# Editing a nanobody against a bacterial methyltransferase domain protein

Target, the methyltransferase domain protein: MPATPILSDTFDAILCIHVLEHIQEDRKAIHELYRILKPGGWAGISVPIRLDQKTYEDPSITLPEERERAFGETVHVRYYGYDLVDRLSEAGFHVQMYPGKEVDELSRQKYGLRDDENIFYCTKC

Starting nanobody: QVQLQESGGGLVQPGGSLRLSCAASGDISSTDNLGWYRQSPGKQRELVATIFPKGSTLHVYSVKGRFTISRENAKNAWYLQMNSLKPEDTGVYYCHAVSESDSSSWGQGTQVTVSS

Co-folded model of the target and the binder:
Amino acid sequence: MPATPILSDTFDAILCIHVLEHIQEDRKAIHELYRILKPGGWAGISVPIRLDQKTYEDPSITLPEERERAFGETVHVRYYGYDLVDRLSEAGFHVQMYPGKEVDELSRQKYGLRDDENIFYCTKC
Amino acid sequence: QVQLQESGGGLVQPGGSLRLSCAASGDISSTDNLGWYRQSPGKQRELVATIFPKGSTLHVYSVKGRFTISRENAKNAWYLQMNSLKPEDTGVYYCHAVSESDSSSWGQGTQVTVSS
């Protein structure tokens, strides 16, 4: 997510669902999410992730078919691992994981989440 | 290859506490991610908590305010303090370490049973 014209400390809450895996400079996008949230605000982040591995990314992989093999989808530029939490924490977030199976049915429908999608609940203090 | 061994599991009543310990047979790098996973009957192994090199932590939301992960690098050990235990916390708990080179190590597991 490129730098936005949005002022710092603007939003109480942000949902960032299936976005970061498309962004080459995801750390910049994460810092922007942190910047535009108010103190006490939160971001809900969901991406395809393998929590037992580090993030796999290779900028030289640009062809859709190669991306699908490497990252699971033709338009993804990485397959996140547990170090997504490092990237979120480095921006200043306190991070908790909300397993998809524990998300109530109304919230899951409201945000278009599947049963097994984890949500990273990221708070700005 | 590092070997991991859990201890501190057991049977407790709802509302009770347990402290899990993971001891590593070799040096754990200060750059390693150290964690705890659990597997409930009939379910897949799931993350409970991770502590990262810079001291930040991740806890699954269901243990918010009840569980605390910590690490003691000098002892090659890390811990899960589990308070206010609930029946849904029942499962086999595994410690886990991942190096910067993506070398993953798992413990053998320790049973935690929360039942009245």

The target site combines strands (Val95 to Tyr98, Phe120, Tyr121), helical residues (including Tyr82, Val85 and Asp86) and a loop (Leu51 to Lys54). The nanobody's CDR2 and adjoining framework meet the strands, while CDR1 and CDR3 approach target Tyr82.

Numbering runs sequentially along each chain, without an antibody scheme. Every structure and binding outcome here is computed, not measured. Each mutant is built from and compared with the incumbent, the best design so far.

## K54R, L58I and S99V

These edits are predicted to make the nanobody a looser binder. Binder Leu58, in CDR2, originally nestles among target Val85, Val95, Gln96, Met97 and Phe120, whereas binder Lys54 and Ser99 only graze the target. Isoleucine's earlier branching may fit poorly, but the mutant has no reliable pose to check.

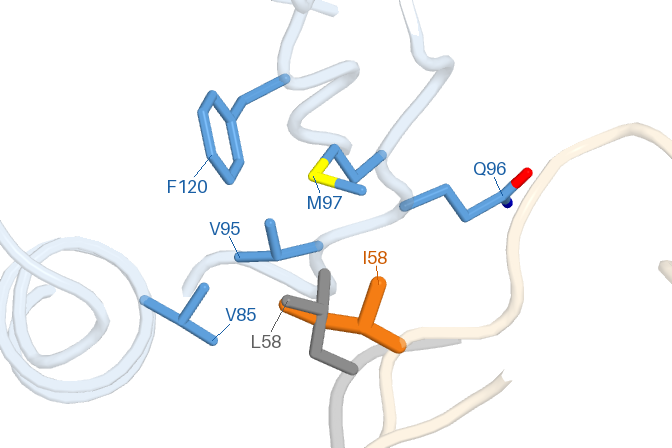
L58I beside target Val85, Val95, Gln96, Met97 and Phe120, with the old side chain gray, the new one orange and target residues blue. Dashes in these pictures mark polar contacts in a single prediction; the text counts only contacts that most of the models share.

## S99P

With S99P, the modelled complex seems more loosely bound. Binder Ser99 only brushes target Tyr82, and the mutant cannot be placed with confidence. Proline restricts the backbone and removes its amide hydrogen, which may distort CDR3.

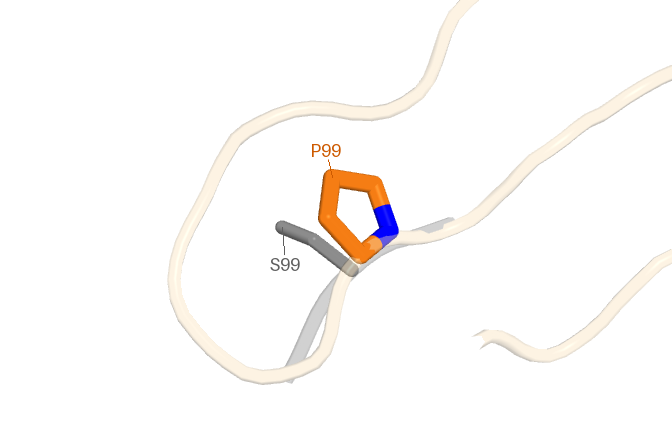
S99P laid onto the incumbent's pose, with no target residue near enough to draw.

## F52W and L58R

Owing to these edits, the complex is predicted to weaken. Binder Phe52 rests on target Val85, which also borders binder Leu58. A larger ring and a charge may both suit this greasy patch poorly, though no dependable pose emerges.

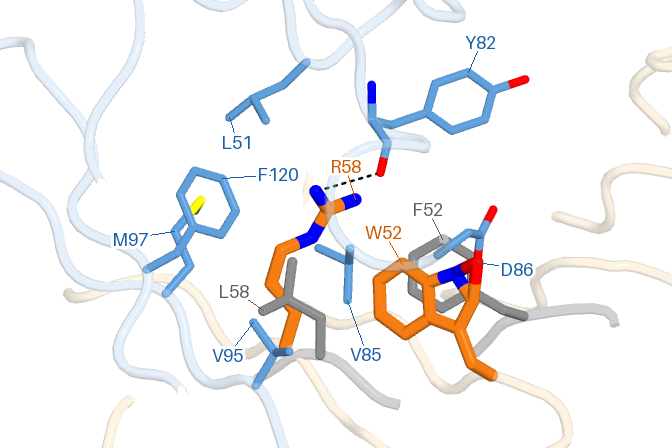
L58R and F52W near target Tyr82, Val85, Val95, Met97 and Phe120.

## F52W, L58F and D102Q

This mutant is expected to be a looser binder, again with an uncertain placement. Binder position 58 stays hydrophobic, but two enlarged side chains may crowd target Val85. Binder Asp102, which lay against target Lys54, also loses its charge.

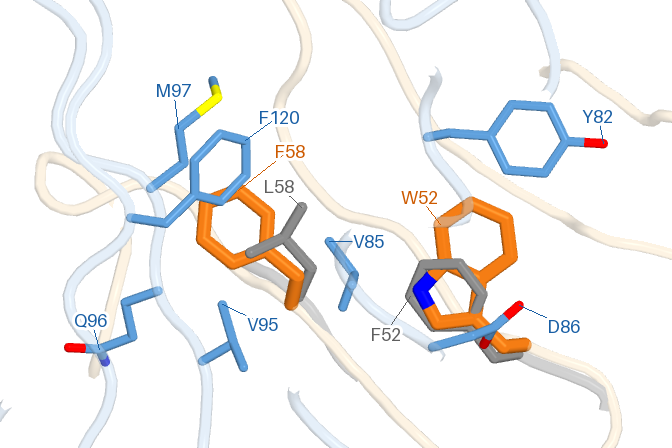
L58F and F52W laid onto the incumbent's pose, near target Tyr82, Val85, Met97 and Phe120.

## T31I and E100R

With these edits, the predicted complex seems looser. Binder Thr31 has no stable contact, while the backbone of binder Glu100 hydrogen-bonds to target Lys54. Arginine could repel that lysine, but without a trustworthy pose this is conjecture.

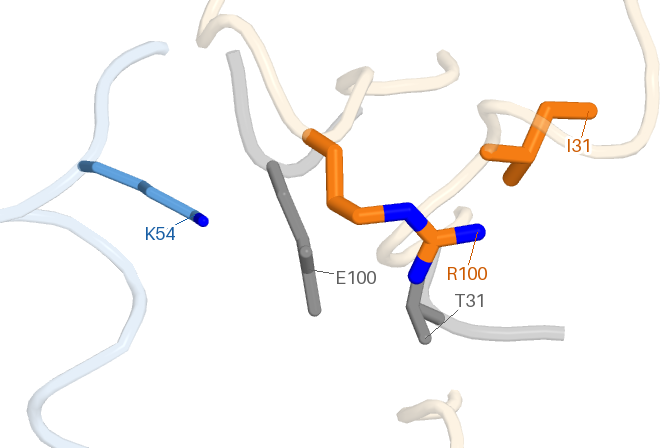
E100R and T31I laid onto the incumbent's pose, with target Lys54.

## K54S and S104Q

Owing to these edits, the modelled complex strengthens, and the mutant becomes the incumbent. Binder Lys54 only skimmed target Glu90, whereas the short serine hydrogen-bonds to target Asp86. Binder Gln104 just reaches target Asp52, where serine made no lasting contact. Either edit could contribute.

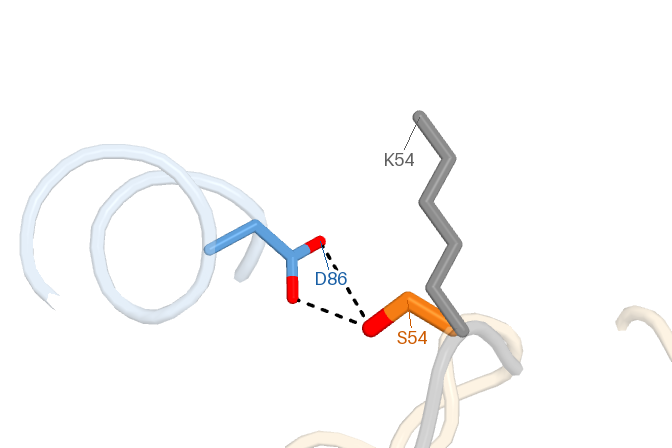
K54S beside target Asp86, with the old binder laid onto the new pose.

## N33L, F52L and D102N

These edits are predicted to make a far tighter binder, and all are carried forward. Binder Leu33 keeps asparagine's contact with target Tyr82 but gives up a hydrogen bond to the target Leu51 backbone. Binder Leu52, like phenylalanine, lies against target Tyr82 and Val85.

Binder Asn102 still grazes target Asp52 and Gln53. The contacts hardly explain so large a gain; better nonpolar fit and less repulsion from target Asp52 are both plausible.

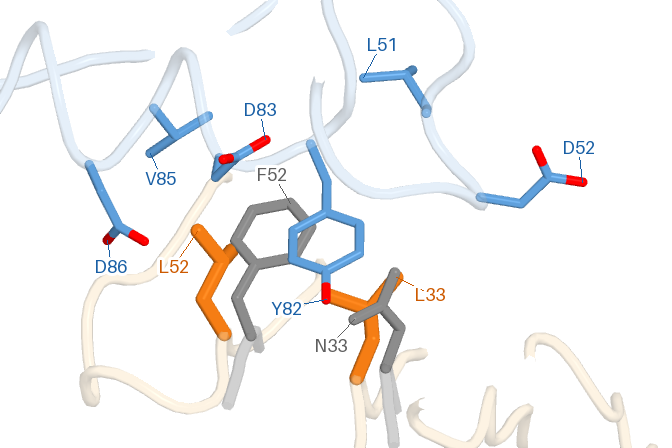
F52L and N33L near target Leu51, Tyr82, Val85 and Asp86.

## S54G

With S54G, the modelled complex seems more loosely bound. Glycine lacks the hydroxyl that bonds to target Asp86 and makes no consistent contact. This lone edit suggests that the hydrogen bond matters, though added CDR2 flexibility may also cost something.

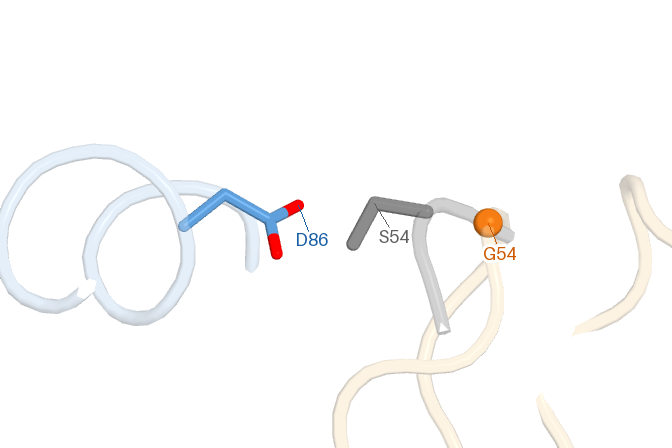
S54G beside target Asp86.

## L33D

Owing to L33D, the complex is predicted to weaken greatly. Binder residue 33 leaves target Tyr82 for a salt bridge with target Lys54. Despite new contacts elsewhere, binder His59 loses its backbone bond to target Met97, and binder Leu58 loses target Phe120. The charge apparently pulls the interface out of alignment.

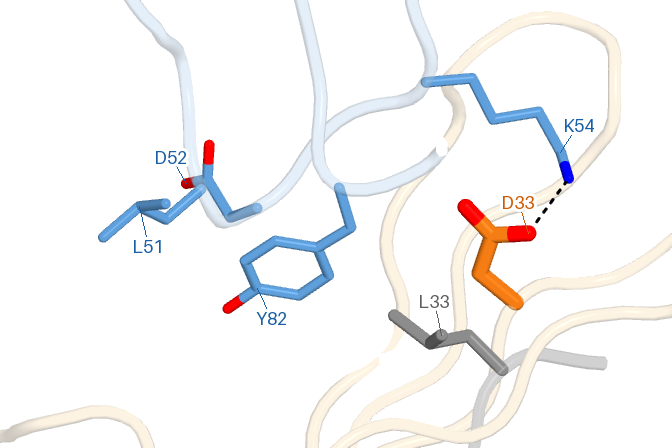
L33D near target Leu51, Asp52, Lys54 and Tyr82.

## L33N, L52A and N102G

This mutant is predicted to be a looser binder than the incumbent. Binder Asn33 still meets target Tyr82, but binder Ala52 loses that ring and only brushes target Val85 and Asp86. Binder Gly102 no longer reaches target Gln53. Reduced packing may explain the decline.

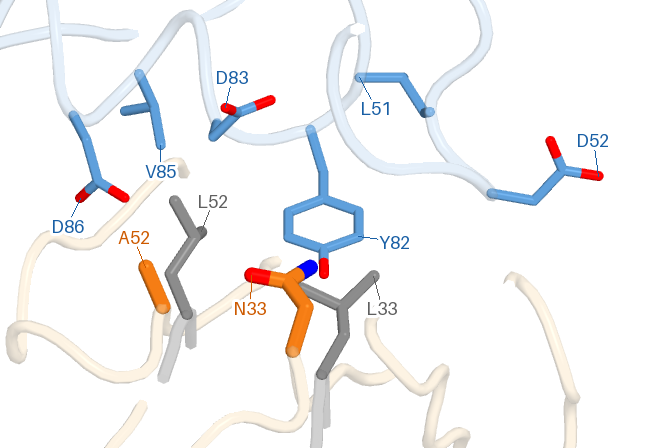
L52A and L33N near target Tyr82, Val85 and Asp86.

## L52F, N102D and Q104S

With these reversions, the predicted complex seems looser. Binder Phe52 keeps leucine's partners, but binder Asp102 puts a like charge near target Asp52, and binder Ser104 loses the hydrogen bond that glutamine makes to it in the incumbent. Binder Leu33 remains, so it cannot sustain the earlier gains alone.

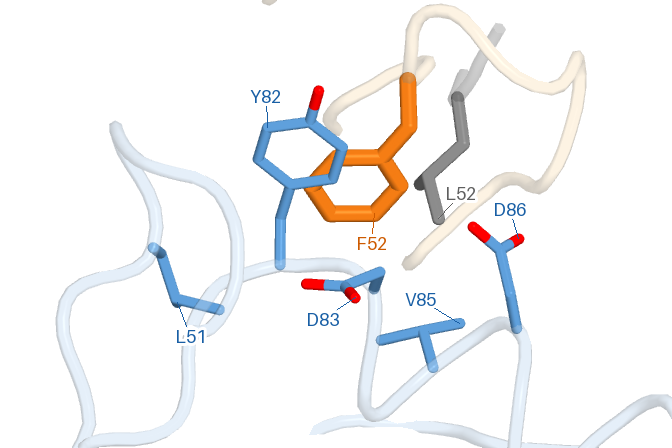
L52F near target Tyr82, Val85 and Asp86.

## L52F, P53L and L58R

Owing to these edits, the modelled complex weakens sharply and has no convincing pose. Binder Leu52 and Pro53 both lay against target Tyr82. Arginine in the largely nonpolar pocket of binder Leu58 is a natural suspect, but is not tested alone.

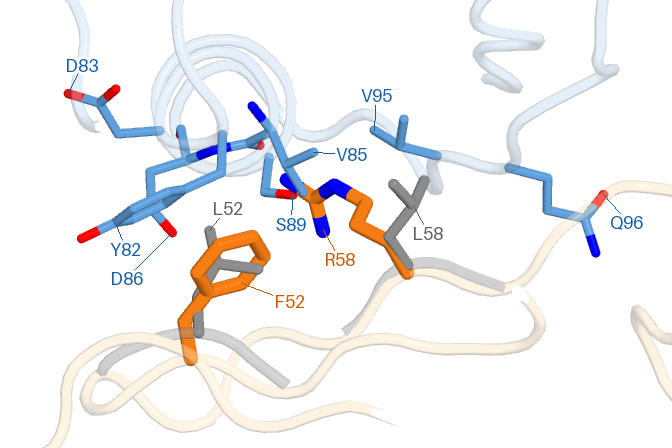
L58R and L52F laid onto the incumbent's pose, near target Tyr82, Val85, Val95 and Gln96.

## L33W, N102S and Q104V

These edits are expected to loosen binding. Binder Trp33 keeps target Tyr82 and adds target Asp52, whose backbone now bonds to binder Ser102. Binder Val104, however, cannot replace glutamine's hydrogen bond to that aspartate. This loss, or tryptophan's bulk, may outweigh the additions.

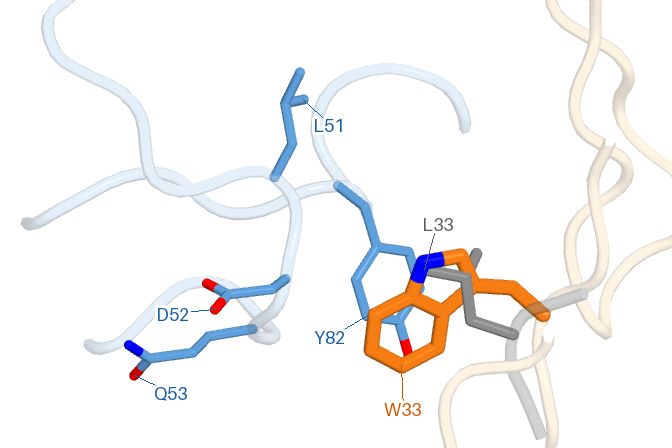
L33W near target Leu51, Asp52, Gln53 and Tyr82.

## P53K

With P53K, the modelled complex seems more tightly bound, and the edit is kept. Proline lay against target Tyr82, whereas lysine has no steady partner. Binder Asp32 now packs against and hydrogen-bonds to that tyrosine, and forms a salt bridge with target Lys54. The benefit looks indirect, perhaps because removing proline lets the loops resettle.

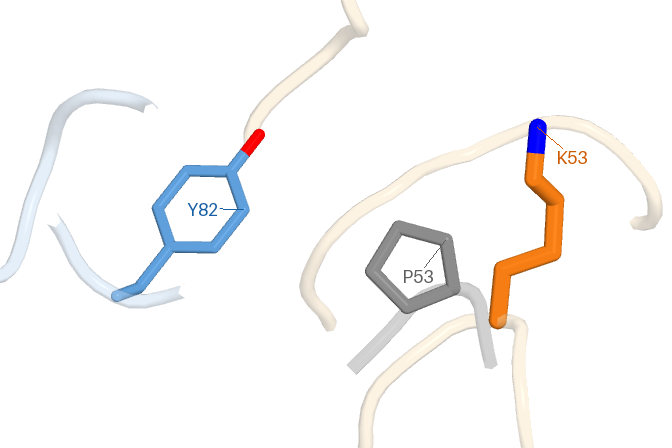
P53K near target Tyr82.

## L33A, S99D and E100R

After these edits, the complex is predicted to hold about as before, and the incumbent stays. Binder Ala33 still contacts target Tyr82, binder Asp99 grazes it as serine did, and binder Arg100 newly brushes target Lys54 and Tyr82. Binder Asp32 loses its salt bridge. Neither that bridge nor a large side chain at binder position 33 appears essential, though effects could cancel.

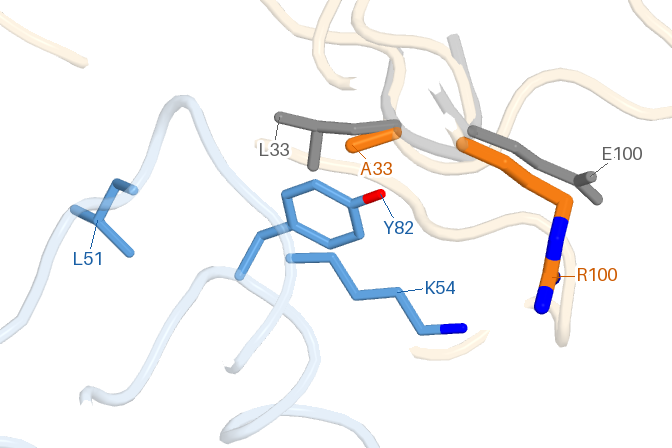
L33A and E100R near target Leu51, Lys54 and Tyr82.

## L52Y, L58W and H59Y

These edits are predicted to make a far looser binder, with no credible pose. Bulky rings replace binder Leu52, on target Tyr82 and Asp86, and binder Leu58 in its pocket. Crowding could disrupt the adjacent backbone bond between binder residue 59 and target Met97.

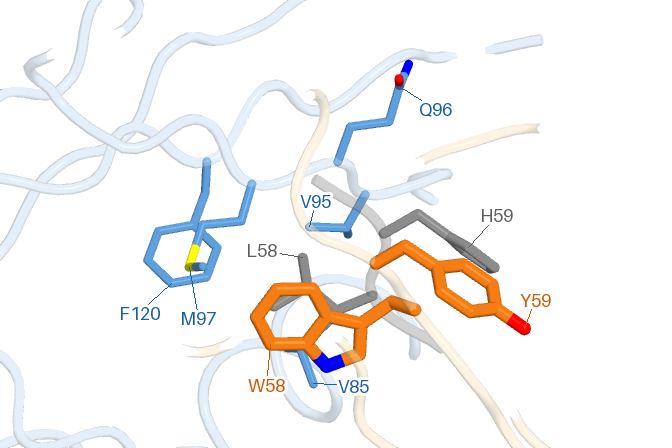
L58W and H59Y near target Val85, Val95, Gln96, Met97 and Phe120.

## D32I and Q104R

With these edits, the predicted complex seems more loosely bound. Binder Ile32 still touches target Tyr82 but loses both polar interactions. Binder Arg104 trades a hydrogen bond for a salt bridge with target Asp52, while binder Asn102 loses its hold on target Gln53 and Lys54. The new charge pair apparently cannot compensate.

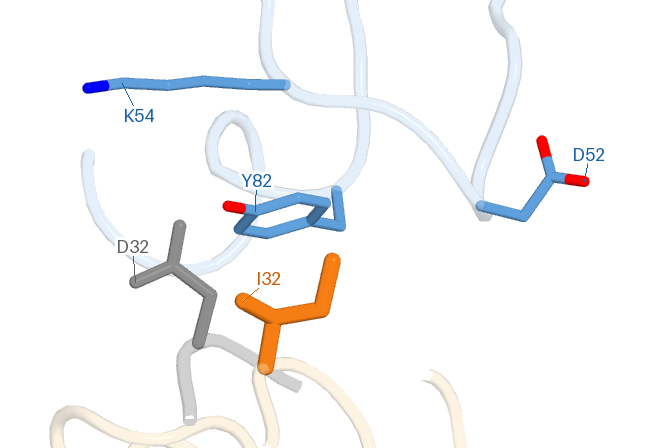
D32I near target Asp52, Lys54 and Tyr82.

## L52N and N102Q

Owing to these edits, the modelled complex weakens greatly. Binder Asn52 exchanges packing against target Tyr82 and Asp86 for a hydrogen bond to the latter. Binder Gln102 keeps its bond to the target Lys54 backbone and adds one to target Tyr82, but leaves target Gln53. Binder Tyr61 also loses target Tyr121. Extra hydrogen bonds seem a poor substitute for the lost packing.

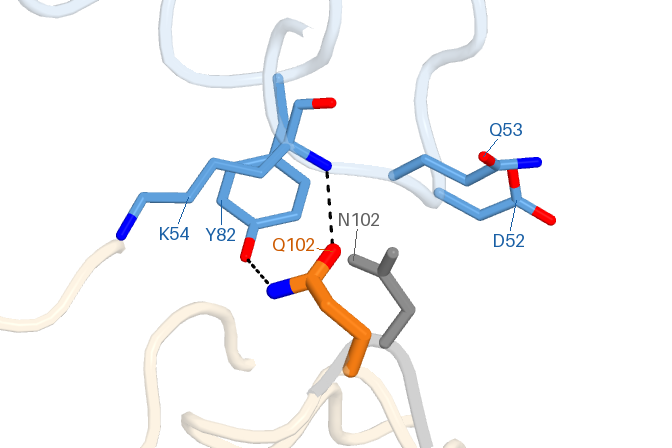
N102Q near target Asp52, Gln53, Lys54 and Tyr82.

## The final design

The best design carries N33L, F52L, P53K, K54S, D102N and S104Q. It is predicted to bind far more tightly than the starting nanobody, with a confidently modelled interface.

Final sequence: QVQLQESGGGLVQPGGSLRLSCAASGDISSTDLLGWYRQSPGKQRELVATILKSGSTLHVYSVKGRFTISRENAKNAWYLQMNSLKPEDTGVYYCHAVSESNSQSWGQGTQVTVSS

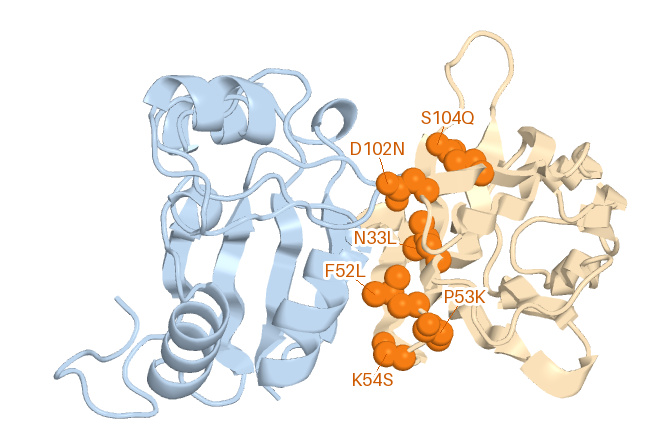
The final complex, with the target pale blue, the binder pale orange and side chains that differ from the start as orange spheres.

## What this target wants

Along the target's strands, the predictions favor binder Leu58 in the pocket around Val85, Met97 and Phe120, with binder His59 and Tyr61 backbone-bonded to target Met97. Every mutant replacing Leu58 lacks a reliable pose, although each carries other edits.

At the helix, they favor a medium-sized hydrophobic residue, leucine, at binder position 52 and a serine at 54 to hydrogen-bond with target Asp86. Target Tyr82 is well served by an uncharged side chain at binder position 33 and aspartate at 32, which engages once lysine replaces proline at 53. Beside the target's Asp52 loop, they favor neutral amides, binder Asn102 and Gln104.

The predictions argue most directly against binder Asp33, Gly54 and Pro99. Evidence from combined edits also discourages bulk or charge at binder position 58, aromatic, tiny or polar residues at 52, and an acid at 102. A new salt bridge or hydrogen bond is no guarantee of tighter predicted binding when it displaces existing packing.